# Substitutions in a nanobody against a bacterial MORN repeat protein

The target is a bacterial MORN repeat-containing protein, or possibly one domain of it.

Target sequence: MDWLWTWSGTYFGYREGDNLWTYDGRHVGRFTGTDVFACDGAYLGELIGDNRLITDRAKLGWRQDGFTPFETRIVYACCADYIGYEMDAGYEDFPAPKALTAKHNRERAARRYRTREQADAAVF

The binder is a 124-residue nanobody, numbered sequentially along its chain rather than by an antibody scheme.

Starting sequence: QVQLQESGGGLEQAGDSLRLSCAASGLTSSLVLSGWFRQAPGKEREFVAYIRLKLGSTYYTNSVKGRFTISRDNAKNTVYLQMNSLKPEDTAVYYCARSRNFENPKLVEGYDYWGQGTQVTVSS

The predicted pose of the binder on its target:
Amino acid sequence: MDWLWTWSGTYFGYREGDNLWTYDGRHVGRFTGTDVFACDGAYLGELIGDNRLITDRAKLGWRQDGFTPFETRIVYACCADYIGYEMDAGYEDFPAPKALTAKHNRERAARRYRTREQADAAVF
Amino acid sequence: QVQLQESGGGLEQAGDSLRLSCAASGLTSSLVLSGWFRQAPGKEREFVAYIRLKLGSTYYTNSVKGRFTISRDNAKNTVYLQMNSLKPEDTAVYYCARSRNFENPKLVEGYDYWGQGTQVTVSS
């Protein structure tokens, strides 16, 4: 488990294996190398150094296959915010955890509906 | 394991130019910050310049701003210090350093790996 902060220094959550989790236990991304993709497959940003998340504006159109998020966890250990770094040209801060909540919930609902639809089709 | 090797030091006249190189080898993919420091006889090692390797931004101590330029060639895993308009006060052993994060980039304590140093001597 590796704790992560945004470029601005906000405590984001953690990496576990190739999975990105928010501080409040939501599964919001997957890593491919250092790049992070949301559950709908959209590029979110990337890991720089040990523990800082940033978004490269040149990659905003990048996509991978989506995924169904894991169930929400309860995470008790919390980290203080860090001092932010100056932003470099061509970059912007990684999305805040709250900005990812609606997207995460929408993808979970869509996956549940599809799974139920497939089960109903199999009965017929 | 990381190894840093400085080169390019030597004896120069005031007003001349010199380019230092710092080649890195080993497990360097996590290194995100490179800096140059210098140590004159009887003095503490002092900060000269840094570069954020992936992002490209740079910072210089006031006494070298406008005269020195730090740059990188990521394909060769090498960082350079171009020193123009040399002064006798620039006489020192120059050290390159690298770090896995951007904490304390102007301080010796902010860097994880160090080269052995290269002598630069500037005569009046």
């Amino acid at each position: 488990m590796d704790w992560l902060w945004t470029w601005s220094g906000t405590y984001f959550g953690y990496r576990e294996g190739d999975n990105l989790w928010t501080y409040d236990g939501r599964h919001v991304g997957r890593f491919t190398g250092t790049d992070v993709f949301a559950c709908d497959g959209a590029y979110l940003g990337e890991l720089i150094g040990d523990n800082r998340l940033i978004t490269d504006r040149a990659k905003l159109g990048w996509r991978q296959d989506g995924f169904t998020p894991f169930e929400t966890r309860i995470v008790y250990a919390c980290c203080a915010d860090y001092i932010g770094y100056e932003m470099d040209a061509g970059y912007e801060d990684f999305p805040a955890p709250k900005a990812l909540t609606a997207k995460h919930n929408r993808e979970r609902a869509a996956r549940r509906y599809r799974t139920r639809e497939q089960a109903d089709a199999a009965v017929f | 394991q990381v190894q840093l090797q400085e080169s390019g030091g030597g004896l120069e006249q005031a007003g001349d130019s010199l380019r230092l190189s710092c080649a890195a080898s080993g497990l360097t993919s996590s290194l995100v910050l490179s800096g140059w420091f210098r140590q004159a006889p009887g003095k503490e090692r002092e900060f000269v310049a840094y570069i954020r390797l992936k992002l490209g931004s740079t910072y210089y101590t006031n006494s070298v701003k406008g005269r020195f330029t730090i740059s990188r060639d990521n394909a060769k895993n090498t960082v350079y210090l171009q020193m123009n308009s040399l002064k006798p006060e620039d006489t020192a052993v120059y050290y390159c350093a690298r770090s896995r994060n951007f904490e304390n980039p102007k301080l010796v304590e902010g860097y994880d790996y160090w080269g052995q140093g290269t002598q630069v001597t500037v005569s009046s």

The target's site combines strand residues Glu46, Ile48, Arg52 and Ile54 with loop residues including Trp7, Gly49, Asp50, Ile83, Tyr85, Glu86, Asp88 and Tyr91. All structures and binding effects here are inferred by computation, not observed.

Each round alters the reference, the best design so far. Substituted residues belong to the binder, and their contact partners to the target.

## Round 1: Gly56Val, Glu103Tyr

Gly56 in CDR2 only grazes Asp88. Glu103 in CDR3 forms a salt bridge with the target's Arg52 and a hydrogen bond with Tyr85.

The pair is strongly favored by the calculation and becomes the reference. Val56 rests against Asp88 and hydrogen-bonds to it through its backbone. Tyr103 hydrogen-bonds to the target's Arg52 and the Ile83 backbone while packing against Ile83 and Tyr85. The ring probably adds buried surface while its hydroxyl preserves polar bonding, though either substitution could drive the gain.

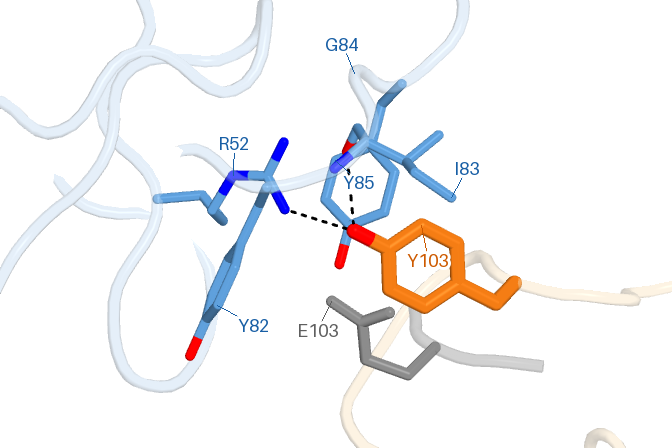
Glu103Tyr beside target Arg52, Ile83 and Tyr85, with the old side chain gray, the new one orange and target residues blue. In every panel, a dashed line is a polar contact in that particular model; a bond that most other predictions lack is treated as absent in the text.

## Round 2: Arg52Lys, Leu55Phe, Ser57Arg

In CDR2, the binder's Arg52 contacts Glu86 and pairs with Asp88. Leu55 lies against Trp7, Ile48, Asp88 and Tyr91, and Ser57 hydrogen-bonds to Asp88.

Together these substitutions are predicted to stabilize the complex, and they carry forward. Lys52 and Arg57 both form salt bridges with Asp88, and Phe55 extends leucine's contacts to the target's Ile54. The binder's Lys54 gains a salt bridge with Glu46, although it also nears the target's like-charged Lys59, and Val56 loses Asp88. Fuller hydrophobic packing and added charge pairing plausibly outweigh the costs.

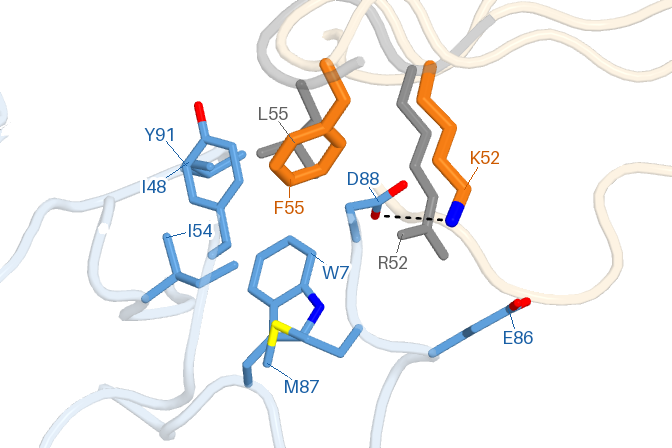
Leu55Phe and Arg52Lys among target Trp7, Ile48, Ile54, Glu86, Asp88 and Tyr91.

## Round 3: Lys54Phe, Phe55Lys, Phe102Val, Tyr103Ile

Lys54 pairs with Glu46, and Phe55 occupies the largely hydrophobic patch around Trp7 and Ile48. Phe102 leans on Trp7 and Tyr85, and Tyr103 bridges the target's Arg52, Ile83 and Tyr85.

The calculation strongly disfavors the set, and the reference stands. No reliable binding pose emerges. Placing a charge in the hydrophobic patch while removing a salt bridge and shrinking both CDR3 aromatics offers several possible causes.

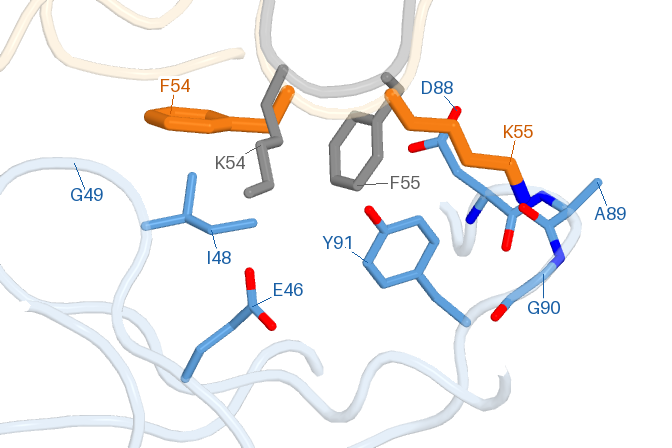
Phe55Lys and Lys54Phe, laid onto the earlier design's pose, near target Glu46, Ile48, Asp88 and Tyr91.

## Round 4: Ser30His, Phe55Lys, Arg57Lys, Arg100Asn

Ser30 in CDR1 brushes Gly49 and Asp50, and Phe55 fills the hydrophobic patch. Arg57 pairs with Asp88, and Arg100 in CDR3 with Asp50.

A large destabilization is predicted, so nothing is kept. The variant cannot be placed with confidence. Lys55 recurs from the previous round, which casts suspicion on it, but removing the charge opposite Asp50 may also matter.

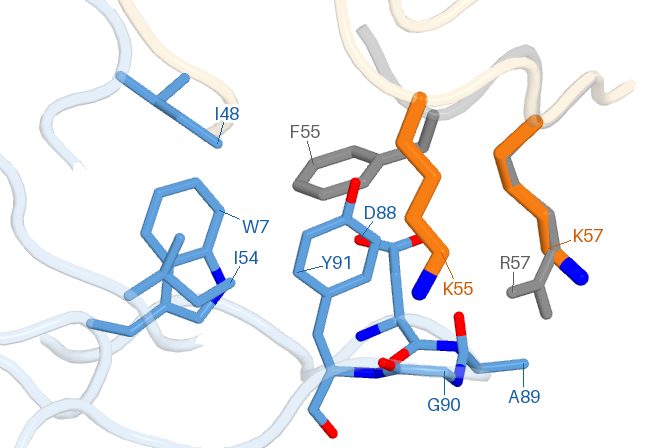
Phe55Lys and Arg57Lys, laid onto the earlier design's pose, near target Trp7, Ile48, Asp88 and Tyr91.

## Round 5: Ser30Asn, Val56Gly, Ser99Ala, Phe102Leu

Ser30 makes only marginal contact with Gly49 and Asp50, and Phe102 packs against Trp7 and Tyr85. Val56 and Ser99 have no persistent partners.

This combination is favored by the calculation and becomes the reference. Asn30 settles against Gly49 and Asp50 and hydrogen-bonds to the latter, probably helped by its longer reach. Leu102 keeps phenylalanine's partners and adds a hydrogen bond from its backbone to Tyr85, suggesting that a ring is unnecessary here. Gly56 and Ala99 make no steady contact, so any contribution from them is unexplained.

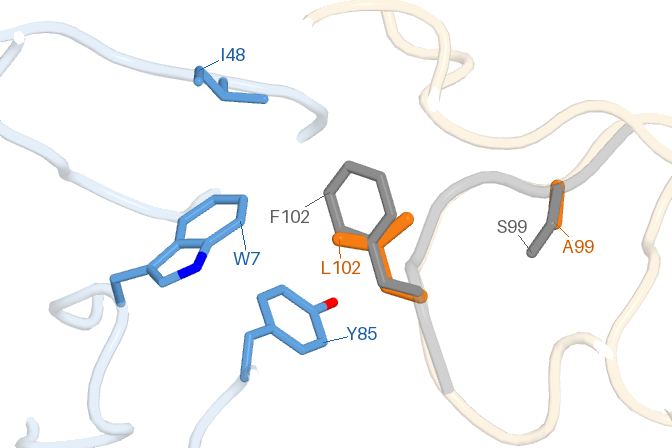
Phe102Leu and Ser99Ala, with target Trp7, Ile48 and Tyr85.

## Round 6: Lys54Trp, Arg100Asn

Lys54 pairs with Glu46 and now also lies along Ile48 and Tyr91. Arg100 pairs with Asp50.

The pair is predicted to destabilize the complex severely and is dropped. No dependable pose is found. Both substitutions remove a positive charge facing a carboxylate, and tryptophan may be too bulky for the space lysine occupies.

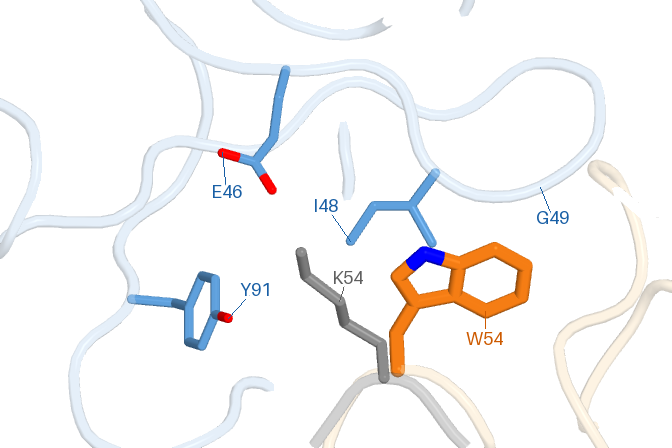
Lys54Trp beside target Glu46, Ile48, Gly49 and Tyr91.

## Round 7: Asn30Ile, Lys52Ile, Arg100Gln, Leu102Tyr

Asn30 and Arg100 both engage Asp50, Lys52 pairs with Asp88, and Leu102 contacts Trp7 and Tyr85.

The variant is strongly disfavored by the calculation and is set aside. Ile30 and Ile52 lose steady contact. Gln100 touches Asp50 and bonds to it backbone to backbone, without a salt bridge. Tyr102 additionally reaches Ile48, while Tyr103 gains a backbone bond to Tyr85 but loses the target's Arg52 and Ile83. The new contacts seemingly cannot replace the lost polar ones.

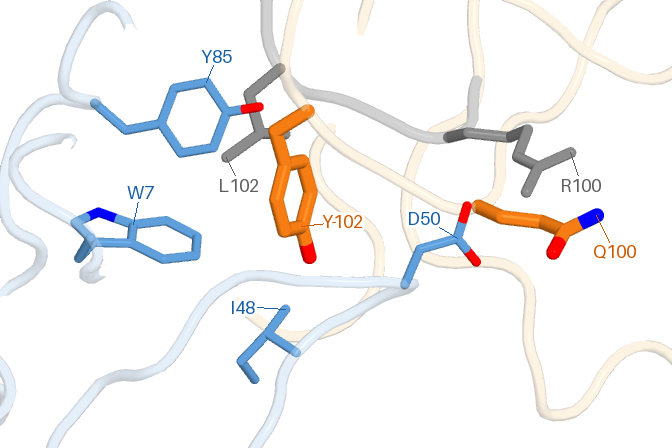
Leu102Tyr and Arg100Gln, with target Trp7, Ile48, Asp50 and Tyr85.

## Round 8: Lys54Ser, Phe55Leu, Asn101Arg

Lys54 pairs with Glu46 beside Phe55 in the hydrophobic patch. Asn101 in CDR3 scarcely meets Tyr85.

The calculation disfavors this set by a wide margin, leaving the reference unchanged. The binding pose is uncertain. Leu55 was compatible with a pose in earlier designs, so serine's inability to pair with Glu46, or the added arginine, may contribute.

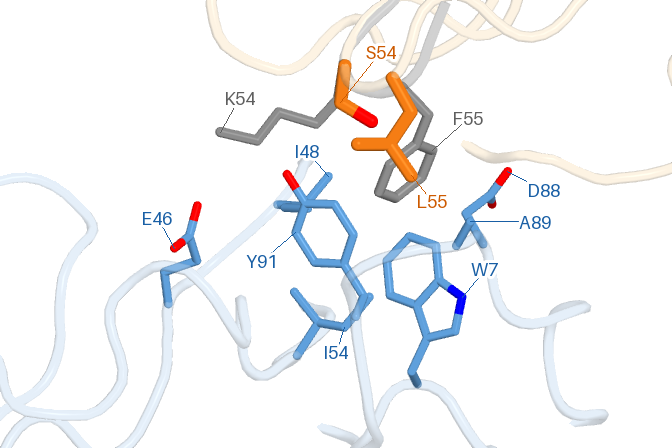
Phe55Leu and Lys54Ser, laid onto the earlier design's pose, near target Trp7, Glu46, Ile48 and Tyr91.

## Round 9: Phe55Leu, Arg100Ile, Leu102Phe, Tyr103Pro

Phe55 and Leu102 both touch Trp7, Arg100 pairs with Asp50, and Tyr103 bonds to the target's Arg52 and Ile83.

These substitutions are predicted to destabilize the complex greatly and are discarded. No convincing pose results. Leu55 and Phe102 restore starting residues, making the others likelier causes: isoleucine cannot pair with Asp50, and proline removes tyrosine's ring and hydroxyl while constraining CDR3.

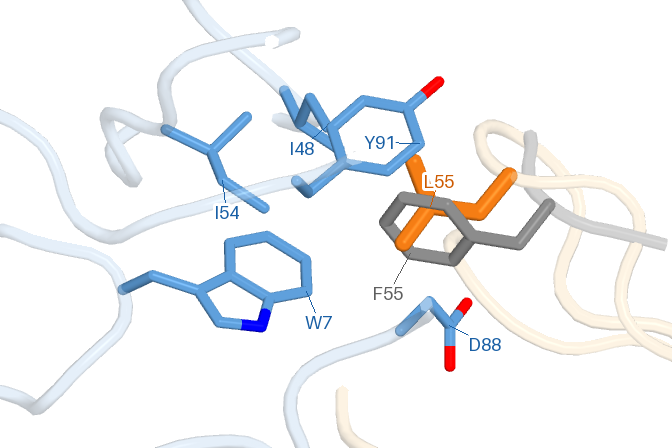
Phe55Leu among target Trp7, Ile48, Ile54, Asp88 and Tyr91.

## Round 10: Asn30His, Arg100Asn

Asn30 packs against Gly49 and hydrogen-bonds to Asp50, which also forms a salt bridge with Arg100.

The pair is disfavored by the calculation, and the reference holds. His30 touches Asp50 without a hydrogen bond, and Asn100 hardly reaches it. Weaker engagement of this carboxylate probably explains the decline. Because a pose survives, Asn100 alone seems unlikely to explain the larger losses in rounds 4 and 6.

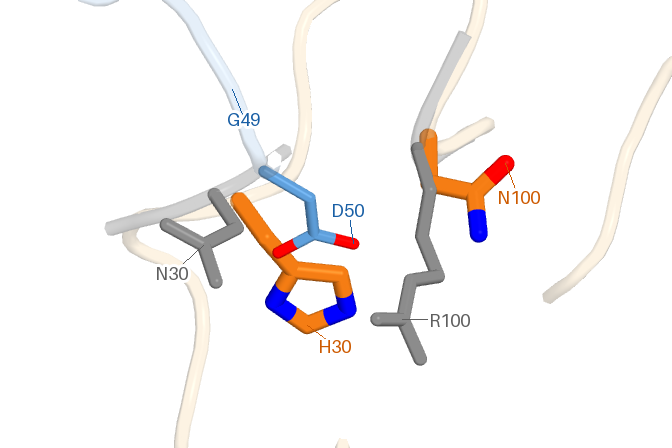
Asn30His and Arg100Asn beside target Gly49 and Asp50.

## Round 11: Val32His, Arg100Lys

Val32 in CDR1 lightly touches Ile48 and Gly49, while Arg100 pairs with Asp50.

The calculation predicts a large destabilization, and neither substitution is retained. Lys100 preserves the salt bridge and touches Gly49. His32 packs against Ile48 and bonds to the Gly49 backbone. Asn101 gains bonds to Asp50, and Arg57 to the Met87 backbone, but Asn30 loses Asp50 and Phe55 loses Ile48. Histidine may crowd these neighbors, though the contacts do not explain so large a decline.

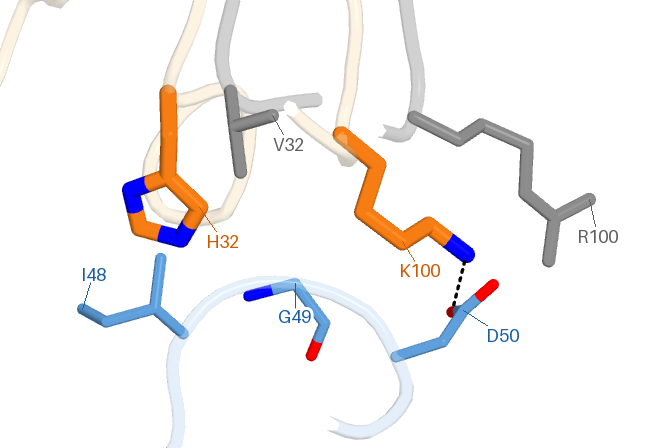
Arg100Lys and Val32His, with target Ile48, Gly49 and Asp50.

## Round 12: Asn30Ala, Leu102Pro

Asn30 hydrogen-bonds to Asp50. Leu102 packs against Trp7 and Tyr85 and bonds to Tyr85 through its backbone.

Strongly disfavored by the calculation, the pair is not kept. The binder has no well-defined placement. Alanine's side chain cannot hydrogen-bond, and proline lacks a backbone NH and may distort the loop.

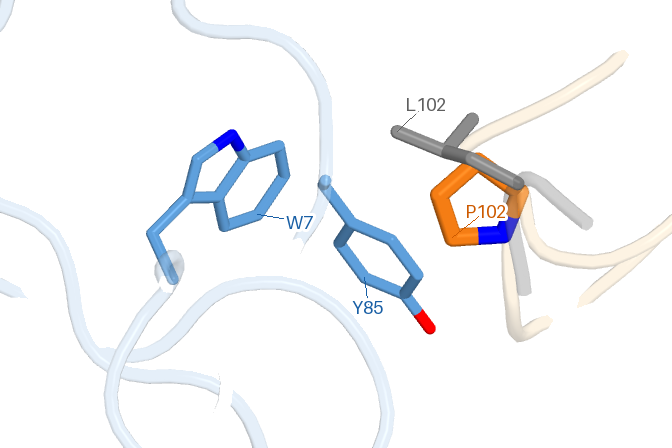
Leu102Pro beside target Trp7 and Tyr85.

## Round 13: Phe55Tyr, Tyr103Leu

Phe55 sits among the target's Trp7, Ile48, Ile54, Asp88 and Tyr91. Tyr103 combines packing with hydrogen bonds to the target's Arg52 and Ile83.

The complex is predicted to be greatly destabilized, so the reference stays. No trustworthy pose is obtained. A hydroxyl may fit poorly in the hydrophobic patch, while leucine cannot reproduce tyrosine's polar bonds.

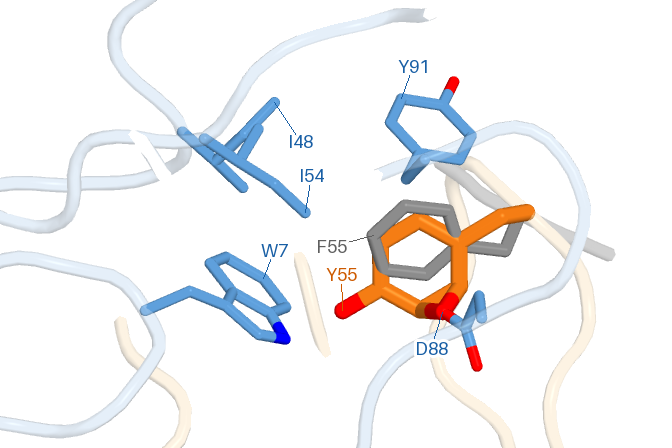
Phe55Tyr among target Trp7, Ile48, Ile54, Asp88 and Tyr91.

## Round 14: Val32Ala, Phe55Tyr, Tyr103Phe

Val32 skims Ile48 and Gly49, Phe55 fills the hydrophobic patch, and Tyr103 lies against Ile83 and Tyr85.

The calculation strongly disfavors these substitutions, and they are dropped. The pose is again unresolved. Keeping a ring at position 103 does not rescue a Tyr55 design, but the added hydroxyl at 55, the missing one at 103 and the smaller Ala32 cannot be separated.

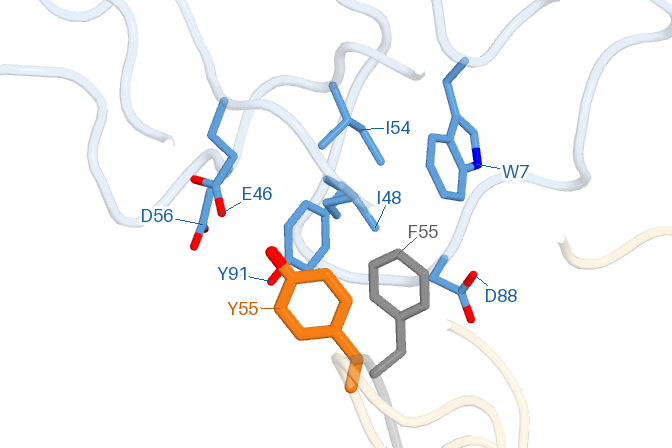
Phe55Tyr, laid onto the earlier design's pose, near target Trp7, Ile48, Ile54 and Tyr91.

## Round 15: Asn30Asp, Phe55Leu, Arg100Tyr, Tyr103Gly

Asn30 and Arg100 engage Asp50, Phe55 packs around Ile48, and Tyr103 spans the target's Arg52, Ile83 and Tyr85.

A large destabilization is predicted, and the reference remains. No credible pose appears. Asp30 probably repels Asp50 just as its positive partner is removed, while Leu55 and Gly103 offer less packing surface.

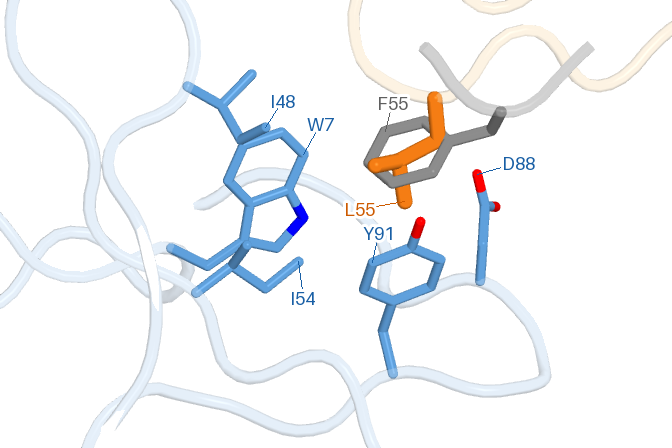
Phe55Leu with target Trp7, Ile48, Ile54, Asp88 and Tyr91.

## The resulting design

The best design is the round 5 reference, strongly favored over the start by the calculation and with a confidently predicted interface. It carries Ser30Asn, Arg52Lys, Leu55Phe, Ser57Arg, Ser99Ala, Phe102Leu and Glu103Tyr.

Final sequence: QVQLQESGGGLEQAGDSLRLSCAASGLTSNLVLSGWFRQAPGKEREFVAYIKLKFGRTYYTNSVKGRFTISRDNAKNTVYLQMNSLKPEDTAVYYCARARNLYNPKLVEGYDYWGQGTQVTVSS

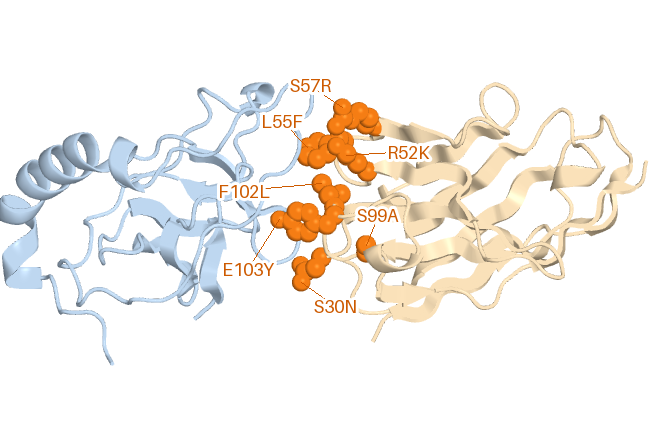
The whole final complex, with the target pale blue, the binder pale orange and side chains that differ from the start as orange spheres.

## What this target wants from a binder

No substitution was tried alone, so these preferences rest on combinations. The predictions favor hydrophobic packing ringed by partners for the target's carboxylates. On the binder, Phe55 fills the patch formed by the target's Trp7, Ile48, Ile54 and Tyr91, and Leu102 covers Trp7 and Tyr85. Tyr103 supplies a ring for Ile83 and Tyr85, and hydrogen bonds to the target's Arg52 and the Ile83 backbone.

Around this core, the predictions favor positive side chains: the binder's Lys54 opposite Glu46, Lys52 opposite Asp88, Arg57 opposite both Glu86 and Asp88, and Arg100 opposite Asp50, supported by a hydrogen bond from Asn30.

They disfavor combinations that remove those charges, place lysine or tyrosine at binder position 55, replace Tyr103, introduce proline into CDR3 or set an acid beside the target's Asp50. Preserving charge may not be enough, since Lys100 with His32 keeps its salt bridge and is still strongly disfavored.